The binder, an antibody Fv, covered a patch of helices and loops near the C-terminal end of a PRC-barrel domain containing protein, where hydrophobic side chains lay among charged ones. All structures and outcomes here were predicted by a structural model and, though plausible, were never measured.

Target sequence, possibly one domain of the protein: MTPSPLLYIKDNIYNLRALDRIVGGYLYDSMNDEVGRVKGLMVEPETYRTRYLVYVNGGMMFTEGKIIILPREMYDPIDSARIKSSKKRESIQQAPSPRDFDHLTREDEMLILGYFDLKPYWDTETNESLAL

Starting design: VH: DVQLQESGPSLVKPSQTLSLTCSVTGDTSRDNRWSWIRKFPGNRLEYMGYVNTKGKTNYNPSLKSRISITRDTSKNQYYLDLNSVTTEDTATYYCANGGLSYWGQGTLVTVSA VL: DIVLTQSPATLSVTPGNSVSLSCRASQSISLYLHWYQQKSHESPRLLIKYAELLQSGIPSRFSGSGSGTDFTLSINSVETEDFGMYFCQQSKSRPYTFGGGTKLEIK

Structure prediction before any mutation:
């Protein structure tokens, strides 16, 4: 398995674009139902380009929730407090979760991106297809 | 959704060029490559190559000297030319999108004298 | 080229029973392995992409597993419409290649 090079950012640091400073905001689905609170972002290490938001679905006293990693293509920040997805909450909640969030792999990302019908953004073949 | 349909002659003589057209309809906004695949007698599949939305091609090396895939984006048509065919090129020819999630119905091309 | 070896070549099964189909790659292809069904006189149909992602409209009795070089397609409680050819295909390296297929037939 290949480690993902992405960084997990839990704070609204100034390296992020202003529109991407959404940690602590709330994600809403296509029906405007609240989905969850944004816990952090997965970003490219050099550019701080946001690739995913992260929230925890469920999780109450004495139980852990399911970590959900939502690709950047699947949501639009309205502002730092409100983020809207074009997907229904049920669809987002069924997305694959990484087996070990502390050791995210490219394989984890492939399954998440594939679930949302997105191509691996790091694949040389994908980059060649988008040239020009 | 995307629909694809192959058209062209069903019989080609040896040494001639096999020429097929793929006509694409529906929502193509999520597709950036169009592929040709063939299935030989005996159920062997071969990926032949693709053309992308910018006209760049990639061909199976086994066919590189004989294959040409071109496009007319105004018609949403993609063309396969296979030169200097032999009876070993007899197959059912398919076009498909880049992800191979949408396929045409296939067209049988027989190479025979 | 990456060679995909499917086994068995033919698998006879009574409807209602479960089966597993094997696909092995000549080198690691990570999760870049996809499964197709092709019934007589039909075009191939994508069942599973990236080894385990079931495609929309495909019955939940189909599942996939594996990574690297060893992959499995499983059909729980085979139905009569499931008989036909099954192919694996890799998209890790060009040229993309297909396995030789497994014919699923009624016992």
């Amino acid at each position: 398995m290949t480690p993902s090079p992405l960084l997990y950012i839990k704070d609204n640091i100034y390296n992020l674009r202003a529109l991407d400073r959404i940690v602590g905001g709330y994600l809403y689905d296509s029906m405007n139902d609240e989905v969850g609170r944004v816990k952090g972002l997965m970003v490219e290490p050099e550019t701080y380009r946001t690739r995913y938001l992260v929230y925890v679905n469920g999780g109450m006293m004495f139980t852990e929730g399911k970590i959900i990693i939502l690709p950047r293509e699947m949501y639009d920040p309205i502002d730092s407090a409100r983020i809207k997805s074009s997907k229904k909450r049920e669809s987002i909640q069924q997305a694959p979760s990484p087996r070990d969030f502390d050791h995210l792999t490219r394989e984890d990302e492939m399954l998440i991106l594939g679930y949302f019908d997105l191509k691996p953004y790091w694949d040389t073949e994908t980059n060649e297809s988008l040239a020009l | 959704d995307v629909q694809l349909q192959e058209s062209g002659p069903s019989l080609v003589k040896p040494s001639q060029t096999l020429s097929l057209t793929c006509s694409v309809t529906g929502d193509t906004s999520r597709d950036n490559r169009w592929s040709w695949i063939r299935k030989f007698p005996g159920n062997r599949l071969e990926y032949m190559g693709y053309v992308n939305t910018k006209g760049k091609t990639n061909y199976n090396p086994s066919l590189k000297s004989r294959i040409s895939i071109t496009r007319d984006t105004s018609k949403n048509q993609y063309y396969l030319d296979l030169n200097s065919v032999t009876t070993e090129d007899t197959a059912t020819y398919y076009c498909a999108n880049g992800g191979l999630s949408y396929w045409g119905q296939g067209t049988l091309v027989t190479v025979s004298a | 080229d990456i060679v995909l070896t499917q086994s068995p070549a033919t698998l006879s099964v009574t409807p209602g029973n479960s089966v597993s189909l094997s696909c092995r790659a000549s080198q690691s292809i990570s999760l870049y392995l996809h499964w197709y069904q092709q019934k007589s006189h039909e075009s191939p149909r994508l069942l599973i992409k990236y080894a385990e992602l079931l495609q929309s409209g495909i019955p939940s009795r189909f599942s996939g597993s594996g990574s690297g070089t060893d992959f499995t397609l499983s059909i729980n409680s085979v139905e009569t419409e499931d008989f036909g050819m099954y192919f694996c295909q890799q998209s890790k390296s060009r040229p993309y290649t297909f396995g030789g297929g497994t014919k699923l037939e009624i016992k």

Numbering is sequential along each chain. Binder residues are marked heavy-chain or light-chain, and unmarked residues are the target's. At the start, the light chain covered helical E107, M110, L111 and G114 and reached D117, D123, E125 and E128, while the heavy chain met K119 and E125.

## Trial 1

As far as binding the target went, light-chain E52->D and L53->M were predicted to be highly detrimental. Both original CDR-L2 residues had rested on L111, and the leucine also on G114. The variant could not be placed reliably, so disturbed packing was only a possible cause.

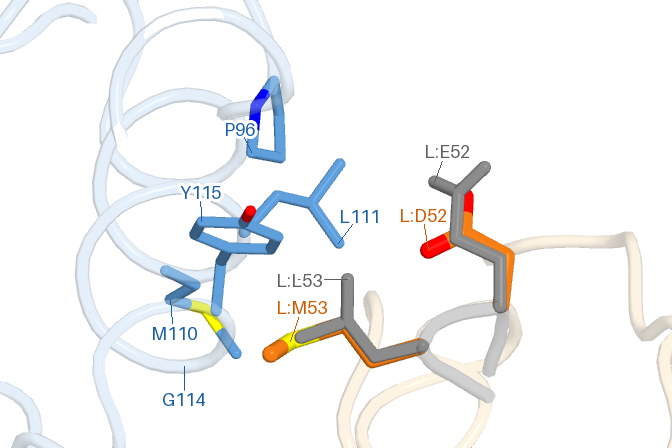
Light-chain E52->D and L53->M laid onto the earlier pose near L111 and G114, with old side chains gray, new ones orange and target residues blue. These views use one predicted model apiece and draw its polar contacts as dashes; a bond that most other predictions lack is treated as absent in the text.

## Trial 2

Heavy-chain R33->E and light-chain E52->Q on the binder: predicted binding went up, and both were kept. The CDR-H1 arginine had formed a salt bridge and backbone hydrogen bond with E125. In a shifted pose, the glutamate just grazed K119, while the glutamine stayed against L111. An acid near K119 may have helped, but neither swap was isolated.

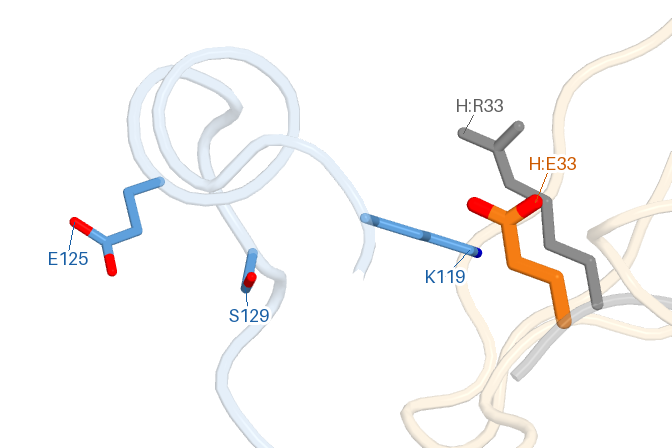
Heavy-chain R33->E with K119, E125 and S129.

## Trial 3

Heavy-chain K56->M with light-chain S30->Y and L53->M was expected to weaken binding greatly. The lysine had lacked a steady partner, the serine had hydrogen-bonded to E107, and the leucine had covered L111 and G114. No reliable pose emerged. Sharing light-chain L53->M with trial 1 made that swap a suspect.

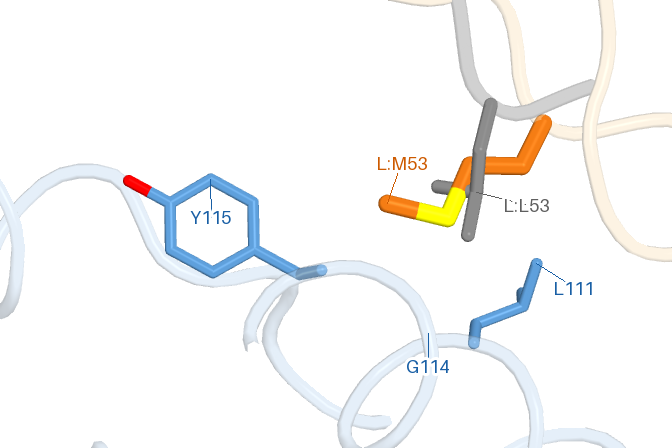
Light-chain L53->M with L111, G114 and Y115.

## Trial 4

For the heavy-chain T53->I and G99->L variant, modelled binding strength stayed about the same, and neither swap was kept. The isoleucine, like the threonine, found no steady partner. The CDR-H3 leucine added packing against D117 and K119, perhaps offset by light-chain Y32 losing its packing against D123.

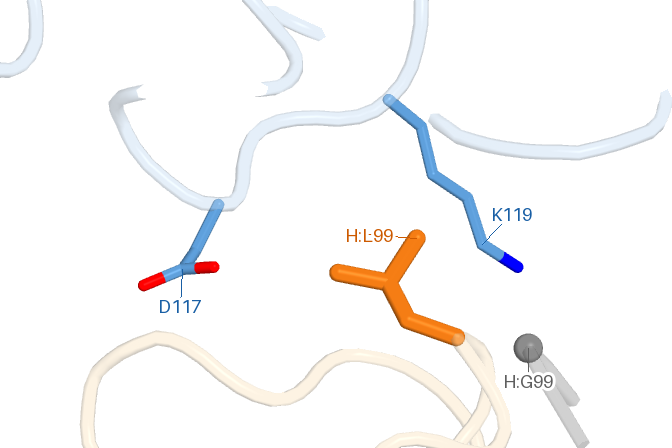
Heavy-chain G99->L with D117 and K119.

## Trial 5

As far as predicted binding went, heavy-chain N32->D with light-chain L33->F and Y50->W was beneficial, giving a new best design so far. The aspartate turned a hydrogen bond to K119 into a salt bridge. The CDR-L2 tyrosine had covered M110 and G114, whereas the larger tryptophan spanned M110 and P120. Neither residue at light-chain 33 made steady target contact. Charge pairing and broader packing were both plausible contributors.

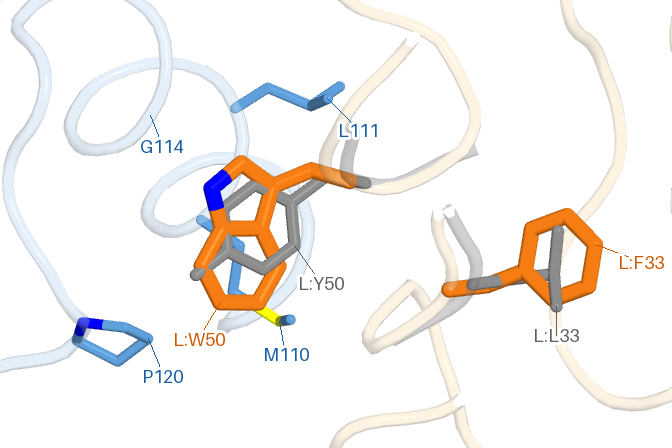
Light-chain Y50->W and L33->F with M110, G114 and P120.

## Trial 6

Heavy-chain R30->H and E33->Q with light-chain Y32->K: computed binding fell far below the best design so far. The arginine had hydrogen-bonded to the D117 backbone, and the glutamate had grazed K119. The CDR-L1 tyrosine had lain against M110 and D123, hydrogen-bonding to W122 and D123. Lysine probably replaced that ring poorly, though there was no dependable pose to show it.

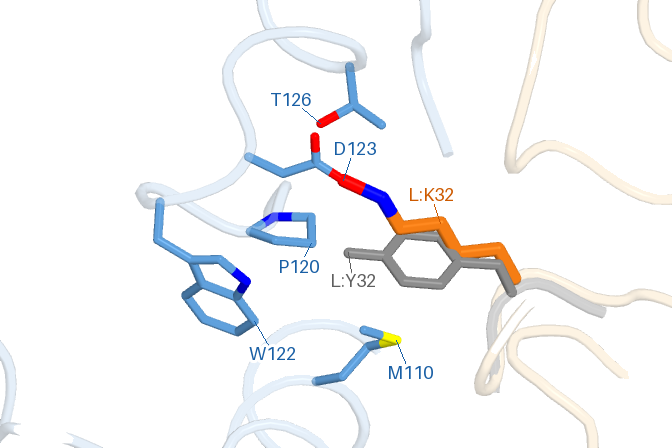
Light-chain Y32->K with M110, W122 and D123.

## Trial 7

Heavy-chain G99->L with light-chain Q55->N and R94->Y was expected to improve binding, and all three were carried forward. The leucine again added packing against D117 and K119. Light-chain 55 remained without a steady partner, and light-chain 94, previously unengaged, just brushed K119.

Elsewhere, light-chain Y32 gained packing against P120 and light-chain L53 against Y115, while hydrogen bonds from heavy-chain R30 to D117 and light-chain S30 to E107 disappeared. Given trial 4, any benefit from the leucine probably depended on the surrounding swaps.

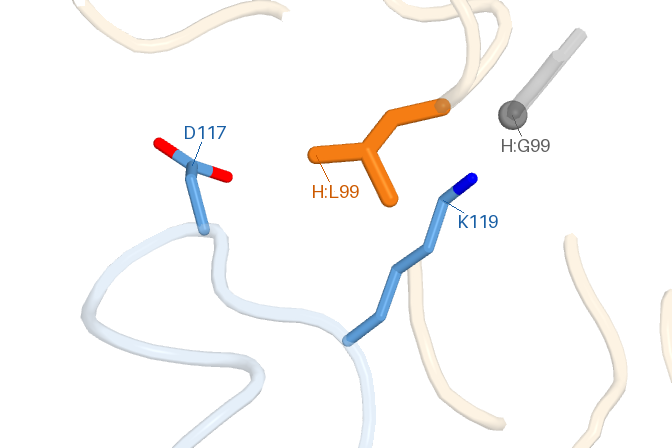
Heavy-chain G99->L beside D117 and K119.

## Trial 8

For the heavy-chain R30->F and light-chain L31->V variant, predicted binding strength shrank sharply. The phenylalanine settled against M74, which the arginine had only grazed. The CDR-L1 leucine had spanned E107, M110 and L111, but the shorter valine reached only M110. That lost coverage was a likely cause.

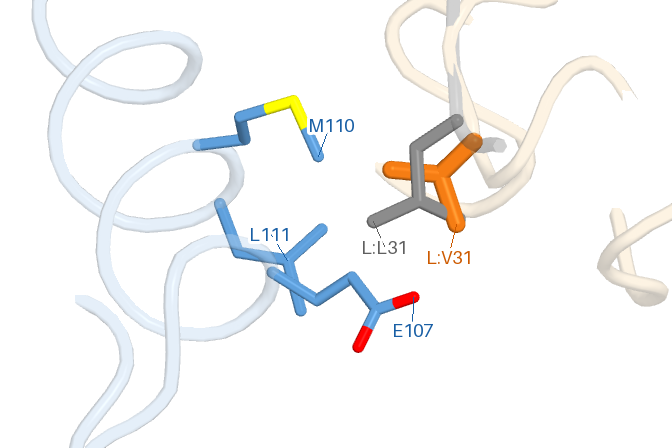
Light-chain L31->V with E107, M110 and L111.

## Trial 9

As far as binding went, heavy-chain L99->V with light-chain Y32->W and W50->S was computed to be severely detrimental. The valine lost the leucine's hold on D117 and K119. Both light-chain positions left M110 and P120 as the binder took a different pose: the new tryptophan met the target's Y28, N32, I78 and R82, and the serine hydrogen-bonded to D79 and R82. The former aromatic pair may have anchored the earlier pose.

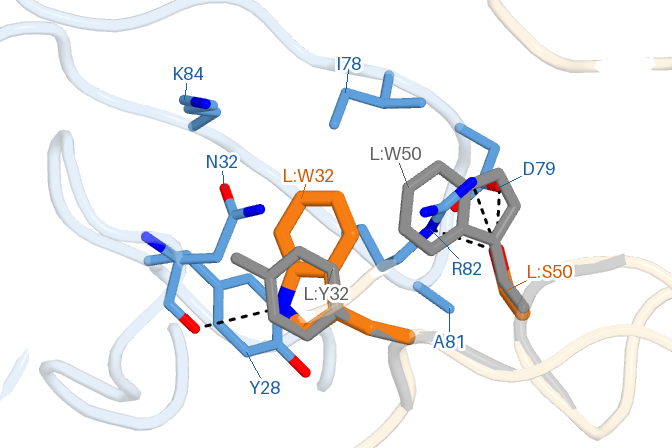
Light-chain Y32->W and W50->S near the target's Y28, N32, D79 and R82, with the old binder laid onto the new pose.

## Trial 10

Light-chain Y32->W and K49->H on the binder: modelled binding dropped steeply against the best design so far. Tryptophan preserved packing against M110, P120 and D123 but lacked the tyrosine's hydrogen bonds to W122 and D123. The framework lysine's salt bridge to D117 gave way to glancing histidine contacts with G114 and D117. Either polar loss could have mattered.

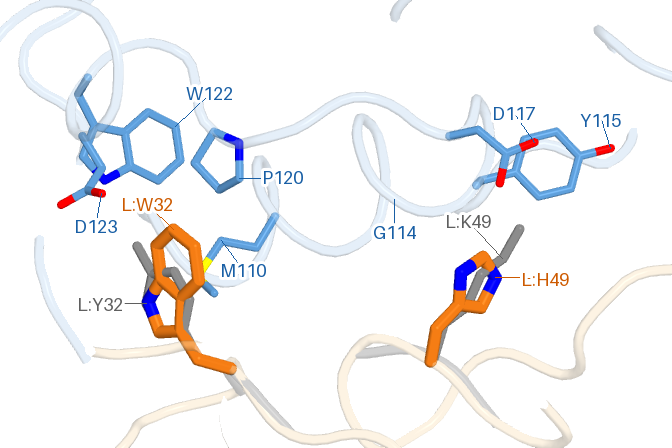
Light-chain Y32->W and K49->H with M110, D117, W122 and D123.

## Trial 11

Heavy-chain G98->L with light-chain S30->F and K49->R was expected to weaken binding greatly. The phenylalanine covered R106, E107 and M110, where serine had made only fleeting contact. The arginine kept the D117 salt bridge and added a hydrogen bond to the G114 backbone. The new leucine lost the glycine's faint touch on K119, and neighbouring heavy-chain L99 came off D117. CDR-H3 may have needed glycine's flexibility, but contacts alone did not explain so large a drop.

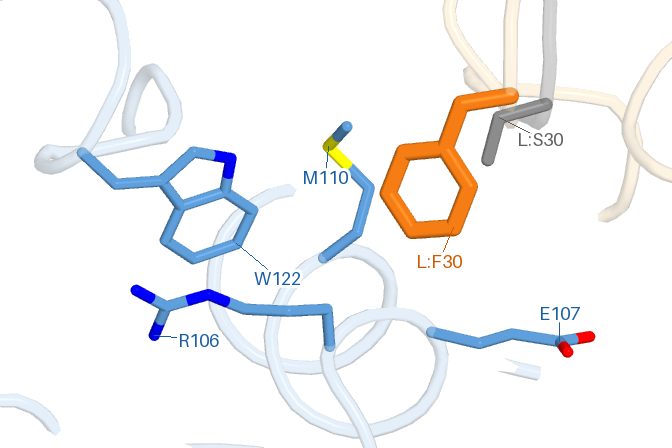
Light-chain S30->F with R106, E107 and M110.

## Trial 12

For the variant with heavy-chain K56->Y and light-chain L31->R and Y32->L, computed binding strength shrank drastically. No trustworthy pose was found. The lysine had merely brushed N127, whereas the light-chain pair had stretched from E107 to D123. Putting a charge by M110 and L111 while removing the tyrosine seemed the likelier problem.

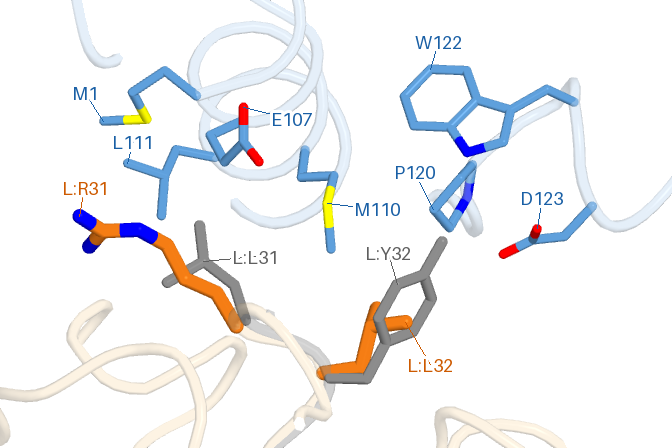
Light-chain L31->R and Y32->L laid onto the earlier pose near M110, L111 and D123.

## Trial 13

As far as predicted binding went, light-chain L31->R and Y32->I were highly detrimental. The pose was again uncertain, now with the heavy chain untouched. Arginine probably suited the leucine's hydrophobic site poorly, and isoleucine could not supply the tyrosine's hydrogen bonds, but their effects were not separated.

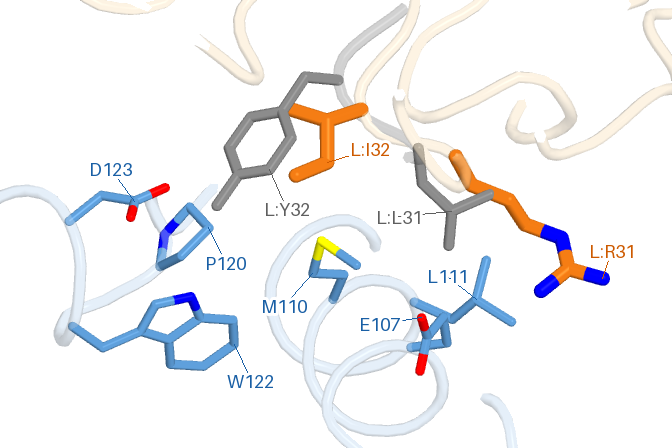
Light-chain L31->R and Y32->I with M110, L111, W122 and D123.

## Trial 14

Heavy-chain L99->N and light-chain W50->Y on the binder: predicted binding went down against the best design so far. Asparagine lost the packing against D117 and K119, and tyrosine kept M110 and G114 but missed P120. Also lost were light-chain Y32's contact with P120, light-chain L53's with Y115, and heavy-chain K54's salt bridge to E128. Hydrogen bonds gained to E107 and G114 apparently did not compensate.

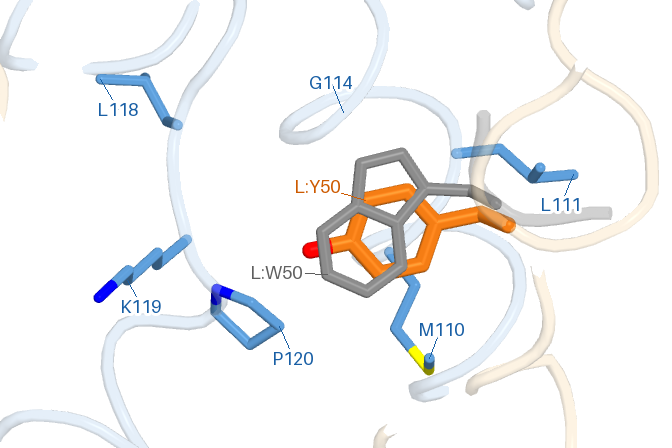
Light-chain W50->Y with M110, G114 and P120.

## Trial 15

Heavy-chain K56->D and G98->T with light-chain Y32->F was expected to weaken binding greatly. The aspartate lost a faint contact with N127, while the threonine met K119 more fully than glycine had. Phenylalanine retained M110 and P120 but lost the D123 packing and the hydrogen bonds to W122 and D123. This implicated the missing hydroxyl, although the heavy-chain swaps may have contributed.

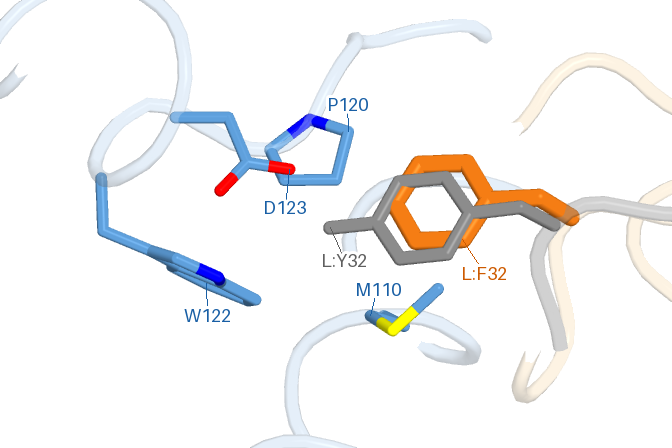
Light-chain Y32->F with M110, P120, W122 and D123.

## The resulting design

The best design came from trial 7, with a confidently modelled interface and far better predicted binding than the start. It carried heavy-chain N32->D, R33->E and G99->L, and light-chain L33->F, Y50->W, E52->Q, Q55->N and R94->Y.

Final design: VH: DVQLQESGPSLVKPSQTLSLTCSVTGDTSRDDEWSWIRKFPGNRLEYMGYVNTKGKTNYNPSLKSRISITRDTSKNQYYLDLNSVTTEDTATYYCANGLLSYWGQGTLVTVSA VL: DIVLTQSPATLSVTPGNSVSLSCRASQSISLYFHWYQQKSHESPRLLIKWAQLLNSGIPSRFSGSGSGTDFTLSINSVETEDFGMYFCQQSKSYPYTFGGGTKLEIK

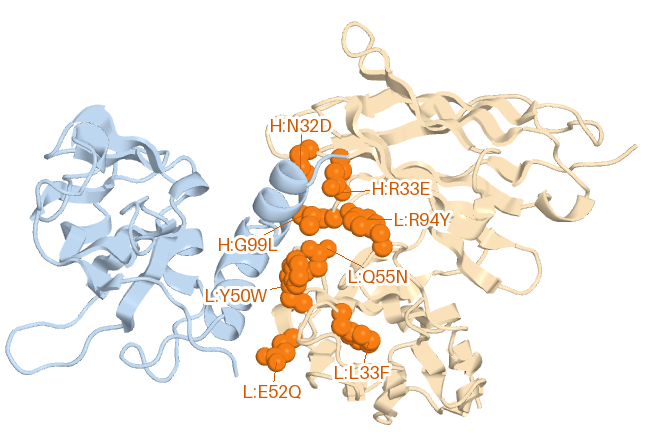
The final complex, with the target pale blue, the binder pale orange and side chains that differ from the start as orange spheres.

The predictions favored hydrophobic cover from M110 to P120: leucines at light-chain 31 and 53 against the helix, tryptophan at light-chain 50 reaching P120, and leucine at heavy-chain 99 against D117 and K119. At light-chain 32 they favored tyrosine, which combined ring packing with hydrogen bonds to W122 and D123. Complementary charges surrounded this core, with heavy-chain E33 at K119, heavy-chain K54 at E128 and light-chain K49 at D117.

They disfavored every variant that replaced light-chain L31, Y32, K49, W50 or L53, or heavy-chain G98 or L99, although those swaps always came in combination. Extra contacts at the rim, such as M74 or R106, did not rescue predicted binding when the core was altered.